The site examined here, on a hemerythrin-like domain-containing protein from the Bacteroidota/Chlorobiota group, poses a problem of mixed chemistry. Its helices present valines and aromatic rings among polar groups, glutamates and lysines, so a binder must cover nonpolar surface without stranding groups that need water or a hydrogen-bond partner. The binder is a nanobody (VHH), and both chains are numbered sequentially, without an antibody numbering scheme. All structures and outcomes are computed: a predicted interface, rather than an experiment, decides how each design ranks.

Target sequence: MNNKIKMEEKKVLIRWNSTYELGIKEVDEQHMKLVDIINDFYNAFATAQAHEKIGGIIGELVNYTVFHFTAEEEIFSNSNYPDTDEHKKTHKQFVDELKRYHQEVKDGNMTTTYDLMTFLRDWLLKHIMGTDRTYLPYVNA

Starting nanobody sequence: QVQLVESGGGLVQVGGSLRLSCVVSGSKQIIFGMGWYRQAPGKRREMVADITAIGIIDYAGSVKGRFTISRDNAKKTSYLQMNNVKPEDTGVYYCRLQIPRDYWGQGTQVTVSS

Folding the sequences together gives this model.
């Protein structure tokens, strides 16, 4: 086993790209932070860290996700964004899935941990590159 | 800016109960994850209890069944109910908030006496 190579090599699931920026500083910073936490989770899994450490990172992800969605939903309520209710539903659905996954990872289910990484990457990129862009025309400068 | 203030510590007899409180000020978030940690003299700080923003709770094995973490989001307060305390529960208890970055309180002393 060569833990030095695994511990020193940074594993990334999502590489931040400037095309992900929406142009709203607070939201862009929060999206970057979410990507960082997801990459920390991926790196911990890819380097075979203990499941308790992985569970802690997922807990951090849960906390930051709720914070971020609260900030976005405040933006929606201060605007004429017509898909506010539908967008909030996607946030709730993501949080519900994250809660289910978090509990399973706390219980040591590592097969589910891999499924969670795929879900996080796919969902977050669709959120950043698609769903979040739909409210941009309605946000006041 | 963000400040965490613990209270409720003190002297408690073995088998007794004590309730710790942690009030968060300077935070705009109404839902957040909170944790309680403790440090006994000469030992490392250890997690005691944690509650995530969506209500998932975790306890250290040594306190499971005896301690209960809860929160009141309207008051921005976390509670640690300590029941059936043991001498090994003696230490300084700290609350922790992770959002937007790690914040810690100054700690409150709990001393369990026979």
């Amino acid at each position: 086993m060569n833990n030095k190579i695994k511990m020193e090599e940074k594993k990334v699931l999502i590489r931040w790209n400037s095309t992900y920026e929406l142009g709203i500083k607070e939201v862009d910073e929060q999206h970057m932070k979410l990507v960082d936490i997801i990459n920390d989770f991926y790196n911990a899994f890819a380097t075979a860290q203990a499941h308790e450490k992985i569970g802690g990172i997922i807990g951090e992800l849960v906390n930051y996700t709720v914070f971020h969605f609260t900030a976005e939903e405040e933006i929606f309520s201060n605007s004429n964004y017509p898909d506010t209710d539908e967008h909030k539903k996607t946030h709730k659905q993501f949080v519900d899935e994250l809660k289910r996954y978090h509990q399973e990872v706390k219980d040591g289910n590592m097969t589910t941990t891999y499924d969670l990484m795929t879900f996080l990457r796919d969902w977050l990129l669709k959120h950043i590159m698609g769903t979040d862009r739909t409210y941009l025309p309605y946000v006041n400068a | 800016q963000v400040q965490l203030v613990e209270s409720g510590g003190g002297l408690v007899q073995v088998g007794g109960s004590l309730r710790l409180s942690c009030v968060v000020s300077g935070s705009k978030q109404i839902i957040f994850g909170m944790g309680w940690y403790r440090q006994a003299p000469g030992k490392r700080r250890e997690m005691v209890a944690d509650i995530t923003a969506i209500g998932i709770i975790d306890y250290a094995g040594s306190v499971k069944g005896r301690f209960t973490i809860s929160r009141d989001n309207a008051k921005k307060t976390s509670y640690l109910q300590m029941n059936n305390v043991k001498p090994e529960d003696t230490g300084v208890y700290y609350c922790r908030l992770q959002i937007p970055r790690d914040y810690w309180g100054q700690g409150t002393q709990v001393t369990v006496s026979s």

The starting design, which is the first running best, engages the target through all three complementarity-determining regions (CDRs). CDR1 and CDR3 meet the area around the target's Phe67, while CDR2 extends from its Asn63 toward its Lys106.

## Design 1: position 99

Replacing isoleucine 99 with threonine makes the modelled interface deteriorate sharply. In CDR3, Ile99 rests against the target's Asn63, Tyr64 and Phe67, whereas the variant yields no reliable binding arrangement. Threonine is shorter and carries a hydroxyl, so it probably covers this aromatic patch poorly.

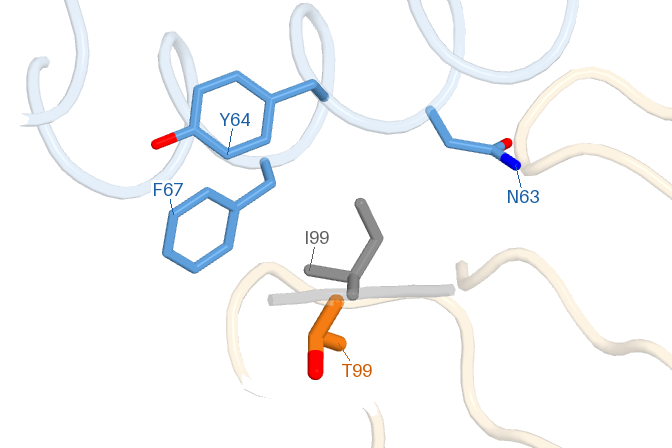
Isoleucine 99 to threonine beside the target's Asn63, Tyr64 and Phe67, with the old side chain gray, the new one orange and target residues blue. Only one of the repeated predictions is pictured each time, with dashes for its possible hydrogen bonds; the text goes by what most predictions agree on, which may be fewer bonds.

## Design 2: position 53

With alanine 53 changed to proline, the design ranks far lower. This CDR2 alanine touches the target's Val66 and hydrogen-bonds to Asn63 through its backbone. The variant cannot be placed with confidence. Proline lacks a backbone NH and restricts loop geometry, either of which could disrupt that bond.

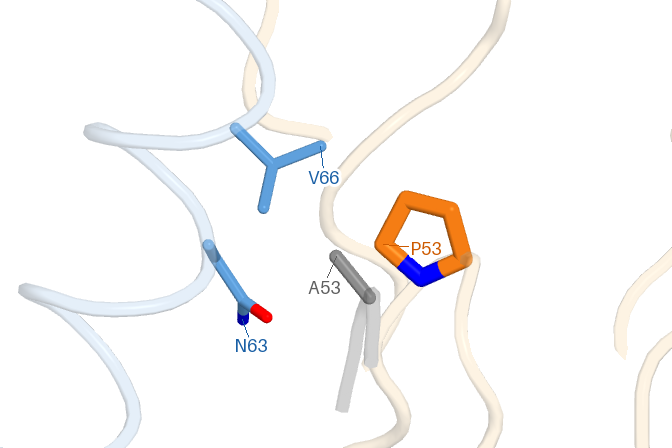
Alanine 53 to proline, with the target's Asn63 and Val66.

## Design 3: positions 29 and 52

Glutamine 29 to glycine, together with threonine 52 to proline, ranks far below the running best. Gln29 in CDR1 lies against the target's Phe67, and Thr52 in CDR2 only grazes Gly59, Val62, Asn63 and His102. No dependable complex emerges. Lost packing or a distorted loop could be responsible, but this design cannot separate them.

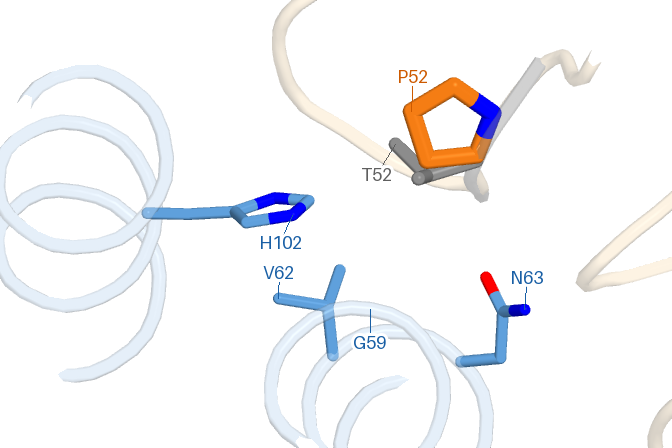
Threonine 52 to proline, overlaid on the earlier design's pose, with the target's Gly59, Val62, Asn63 and His102.

## Design 4: position 98

The modelled interface deteriorates greatly when glutamine 98 becomes leucine. The CDR3 glutamine hydrogen-bonds to the target's Asn63, and the variant's placement is uncertain. Leucine has similar bulk but no polar side-chain atoms, suggesting that Asn63 needs a hydrogen-bond partner here.

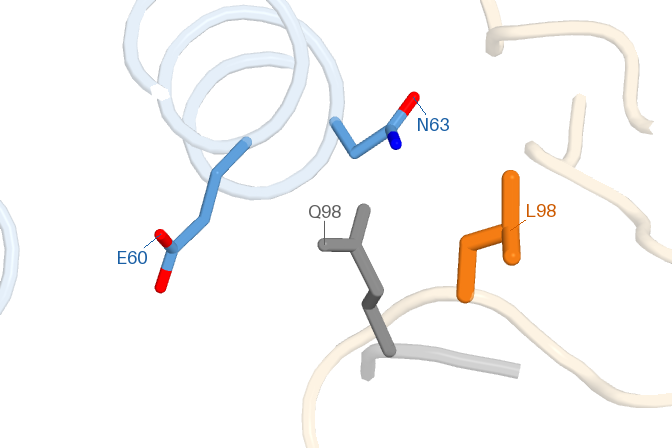
Glutamine 98 to leucine, with the target's Glu60 and Asn63.

## Design 5: position 56

Isoleucine 56 to glutamate ranks much lower. Ile56 in CDR2 packs against the target's Lys99, His102 and Lys106, and the variant finds no convincing pose. Although nearby lysines might seem to invite an acid, their long hydrocarbon stems also offer nonpolar surface, which isoleucine probably suits better.

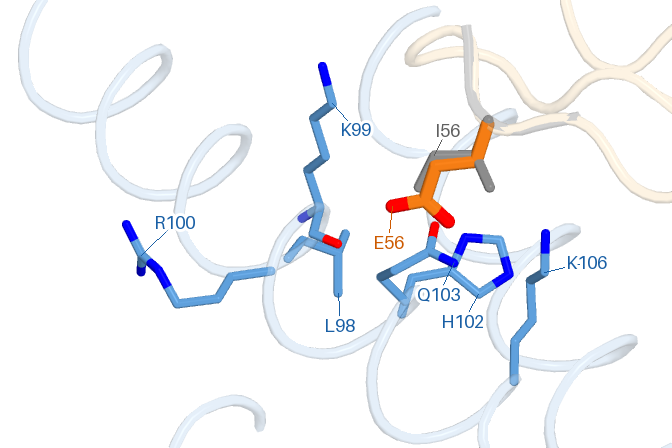
Isoleucine 56 to glutamate, overlaid on the earlier design's pose, with target residues including Lys99, His102 and Lys106.

## Design 6: position 58

Changing aspartate 58 to arginine improves the modelled interface, and this design becomes the running best. Asp58 in CDR2 touches the target's Lys106, whereas arginine hydrogen-bonds to the backbone of the target's Glu52. The binder's Gln98 also gains contact with Glu60, while its Ile56 leaves Lys106. Arginine's long reach and hydrogen-bond donors plausibly supply a new anchor.

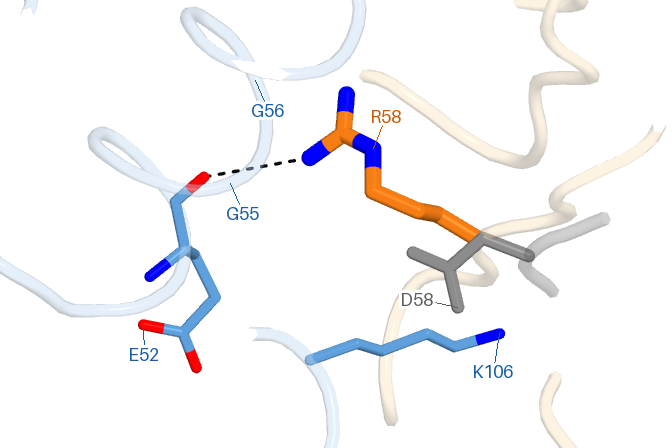
Aspartate 58 to arginine, with the target's Glu52, Gly55, Gly56 and Lys106.

## Design 7: position 54

Isoleucine 54 to valine ranks higher and is carried forward alongside Arg58. The CDR2 valine keeps isoleucine's packing against the target's Val62 and Lys99 and adds a backbone hydrogen bond to Lys99. The binder's Ile56 now reaches Gln103 as well. Removing one carbon may let the loop settle closer to the helix.

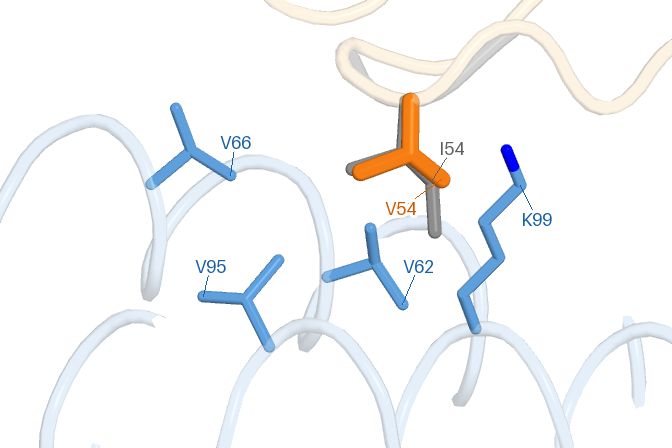
Isoleucine 54 to valine, with the target's Val62, Val66, Val95 and Lys99.

## Design 8: positions 32 and 56

Pairing phenylalanine 32 to isoleucine with isoleucine 56 to histidine causes a large deterioration of the modelled interface. Phe32 in CDR1 covers the target's Val66 and Phe67, while Ile56 meets Lys99, His102 and Gln103. The variant has no trustworthy pose. Two nonpolar contacts are altered at once, so neither replacement can be singled out.

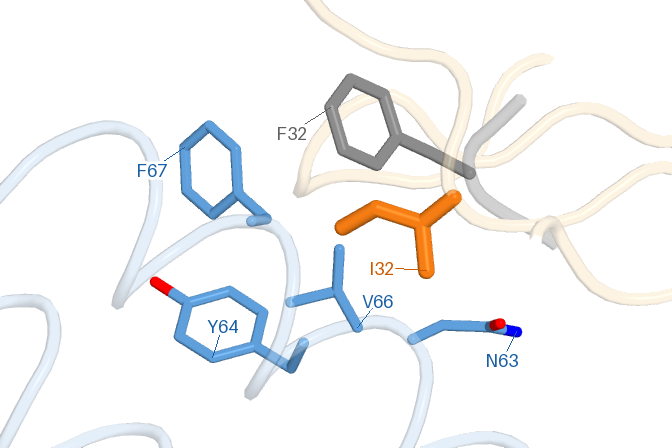
Phenylalanine 32 to isoleucine, overlaid on the earlier design's pose, with the target's Asn63, Tyr64, Val66 and Phe67.

## Design 9: position 58

Arginine 58 to tyrosine ranks lower, so arginine stays. Tyrosine gives up the bond to the target's Glu52 backbone, instead hydrogen-bonding to His102 and packing against His102 and Lys106. The binder's Ile56 regains Lys106, and its Gln98 loses Glu60. As with aspartate, contact around Lys106 appears to be worth less than the link to Glu52.

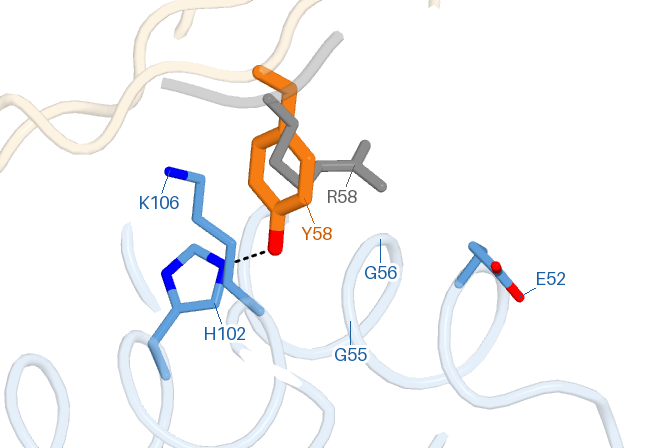
Arginine 58 to tyrosine, with target residues including Glu52, His102 and Lys106.

## Design 10: positions 31, 32 and 100

Isoleucine 31 to arginine, phenylalanine 32 to tyrosine and proline 100 to asparagine together improve the modelled interface, and all three enter the running best. In CDR1, Arg31 packs against the target's Val66, where isoleucine had no steady contact. Tyr32 relinquishes Val66 and Phe67 and only brushes Asn63. In CDR3, Asn100 keeps proline's contact with Phe67.

The binder's Gln98 adds packing against Asn63, while its Ile99 loses Asn63 and Tyr64. Arginine's hydrocarbon stem may take over the covering of Val66, but no single replacement can be credited.

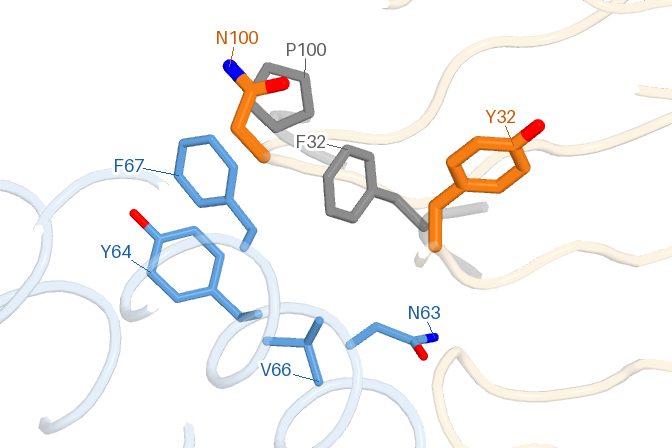
Phenylalanine 32 to tyrosine and proline 100 to asparagine, with the target's Asn63, Tyr64, Val66 and Phe67.

## Design 11: positions 54 and 100

The design combining valine 54 to phenylalanine with asparagine 100 to glutamate ranks lower. Phe54 spreads across the target's Val62, Val66, Val95, Leu98 and Lys99 but loses the backbone bond to Lys99, while Glu100 still touches Phe67. The binder's Thr52 gains His102, and its Ile56 trades Lys99 for Lys106. Its Arg31 loses Val66, and its Ile99 loses Phe67. The large ring may displace its neighbours, although the added charge could also contribute.

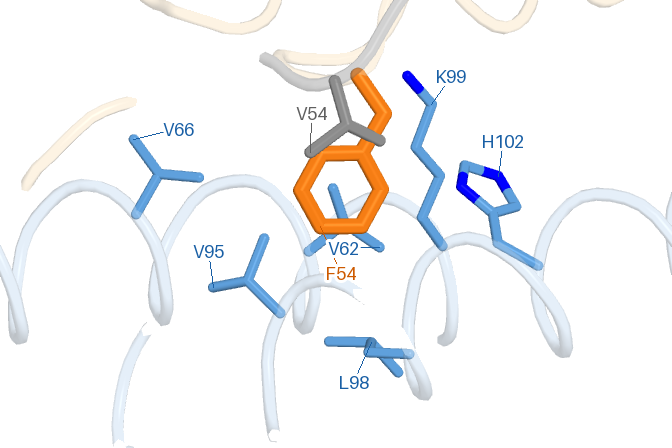
Valine 54 to phenylalanine, with target residues including Val62, Val66, Val95, Leu98 and Lys99.

## Design 12: position 30

Isoleucine 30 to lysine leaves the ranking essentially unchanged and is not retained. Neither side chain at this CDR1 position touches the target consistently, which probably explains why such different chemistry is tolerated.

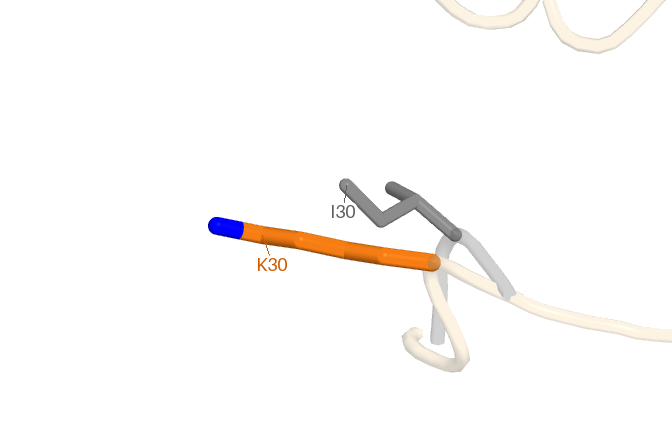
Isoleucine 30 to lysine, with no target residue close enough to be drawn.

## Design 13: position 55

With glycine 55 changed to aspartate, the modelled interface holds about level, and the running best stands. This CDR2 position has no steady target contact in either form. The binder's Gln98 loses its packing against Asn63, apparently at little cost.

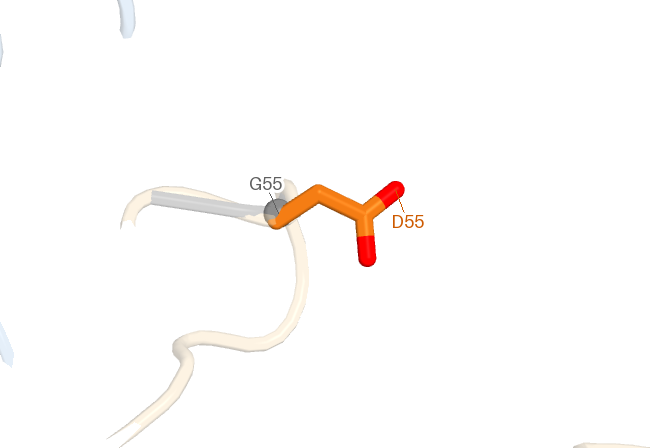
Glycine 55 to aspartate, with no target residue near enough to show.

## Design 14: positions 96 and 99

Arginine 96 to histidine, combined with isoleucine 99 to methionine, ranks higher, and both CDR3 replacements are kept. Position 96 makes no lasting target contact before or after. Met99 packs against the target's Phe67, as isoleucine did, and the binder's Gln98 loses its packing against Asn63. Flexible, nonpolar methionine may fit the ring well, but the contacts neither explain the gain nor assign it to one replacement.

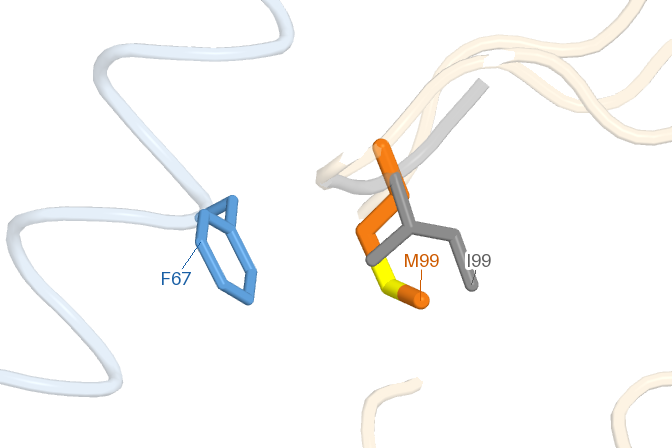
Isoleucine 99 to methionine, with the target's Phe67.

## Design 15: position 98

Glutamine 98 to asparagine ranks about the same and is not adopted. The shorter amide keeps the hydrogen bond to the target's Asn63 and packs against it instead of Glu60. The binder's Gln29 gains a hydrogen bond to the backbone of Phe67. Set beside the leucine result, this suggests that hydrogen bonding at position 98 matters more than exact length.

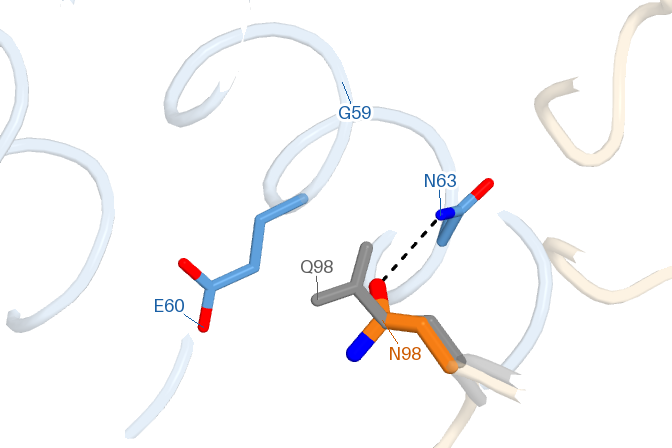
Glutamine 98 to asparagine, with the target's Gly59, Glu60 and Asn63.

## Design 16: position 29

When glutamine 29 to glycine is made alone, the modelled interface deteriorates steeply. Gln29 here lies against the target's Phe67 and Thr70, whereas glycine has no stable contact. The binder's Arg31 also loses Val66. A new salt bridge from the binder's Lys28 to Glu74 and packing of its Tyr32 against Phe67 do not compensate. The glutamine probably helps hold CDR1 in place, and its loss may also have contributed in design 3.

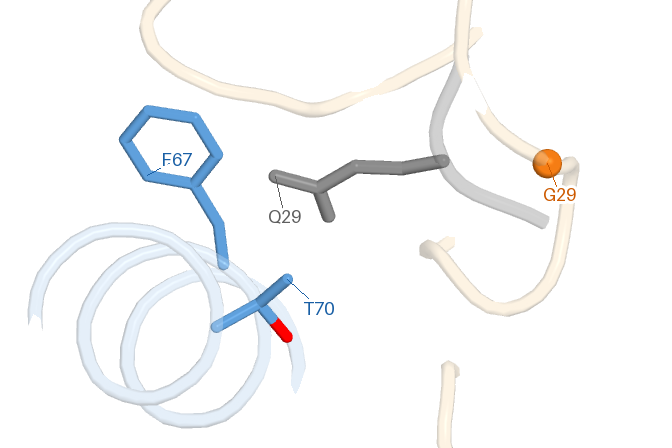
Glutamine 29 to glycine, with the target's Phe67 and Thr70.

## Design 17: positions 52, 53 and 56

Threonine 52 to arginine, alanine 53 to aspartate and isoleucine 56 to valine together rank far lower. In the running best, Thr52 skims the target around Val62 and Asn63, Ala53 meets Asn63 and Val66, and Ile56 meets Lys99, His102 and Gln103. The variant's position on the target is unresolved. Crowding by arginine, a charge beside Val66 and reduced packing by valine are all possible causes.

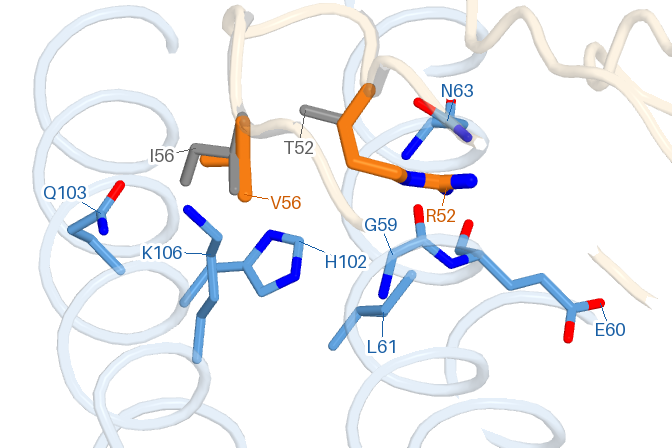
Isoleucine 56 to valine and threonine 52 to arginine, overlaid on the earlier design's pose, with target residues including Gly59, Asn63, His102 and Gln103.

## Design 18: position 53

Alanine 53 to valine has little effect on the ranking, so alanine remains. Valine preserves the backbone bond to the target's Asn63 and the contact with Val66, adding packing against Val62 and Asn63, while the binder's Gln29 loses Thr70. The position seems to accept a modestly larger nonpolar group provided the backbone bond survives.

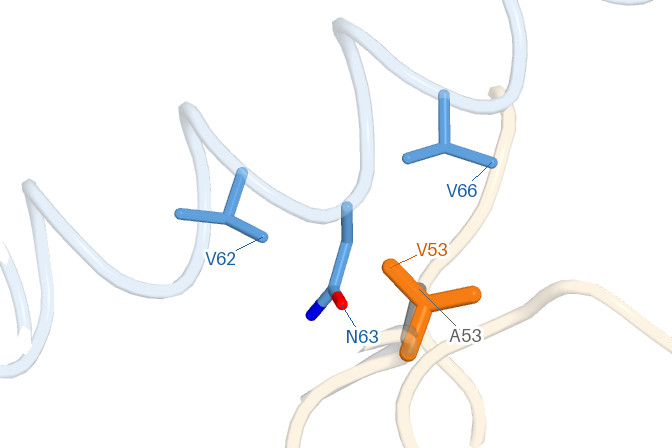
Alanine 53 to valine, with the target's Val62, Asn63 and Val66.

## What the predictions favor

The overall best is design 14, which ranks far above the start and has a confidently predicted interface. It carries Arg31, Tyr32, Val54, Arg58, His96, Met99 and Asn100.

Final nanobody sequence: QVQLVESGGGLVQVGGSLRLSCVVSGSKQIRYGMGWYRQAPGKRREMVADITAVGIIRYAGSVKGRFTISRDNAKKTSYLQMNNVKPEDTGVYYCHLQMNRDYWGQGTQVTVSS

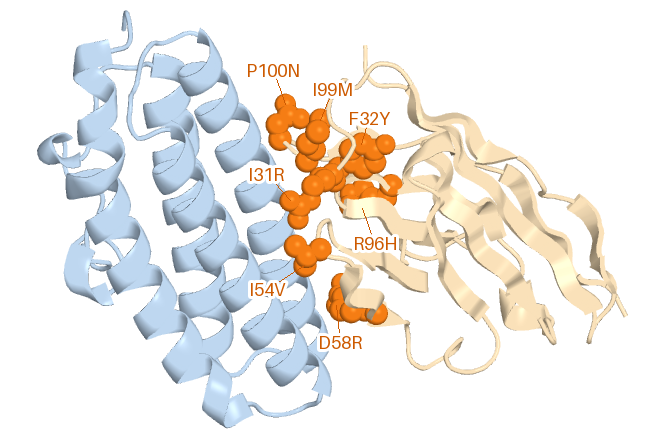
The whole final complex, with the target pale blue, the binder pale orange and the side chains that differ from the start as orange spheres.

Around the target's Phe67, the predictions favor cover from several binder residues: glutamine at 29, which also reaches Thr70, and a sizeable nonpolar side chain at 99, joined by Asn100. Arg31 covers the neighbouring Val66. The target's Asn63 is best served by an amide at binder position 98 and the backbone of alanine or valine at 53.

Along the rest of CDR2, they favor compact valine at 54 against the target's Val62 and Lys99, isoleucine at 56 against Lys99, His102 and Gln103, and arginine at 58 reaching the Glu52 backbone. The backbone of the binder's Ile57 adds a hydrogen bond to Lys106. Binder positions 30 and 55 tolerate the charged replacements tried.

The predictions disfavor glycine at 29, proline at 53, glutamate at 56, aspartate or tyrosine at 58, leucine at 98 and threonine at 99. Phenylalanine at 54 is suspect, though tested only in combination. Extra contacts appear to be a poor trade when they cost the hydrogen bonds that position the loops.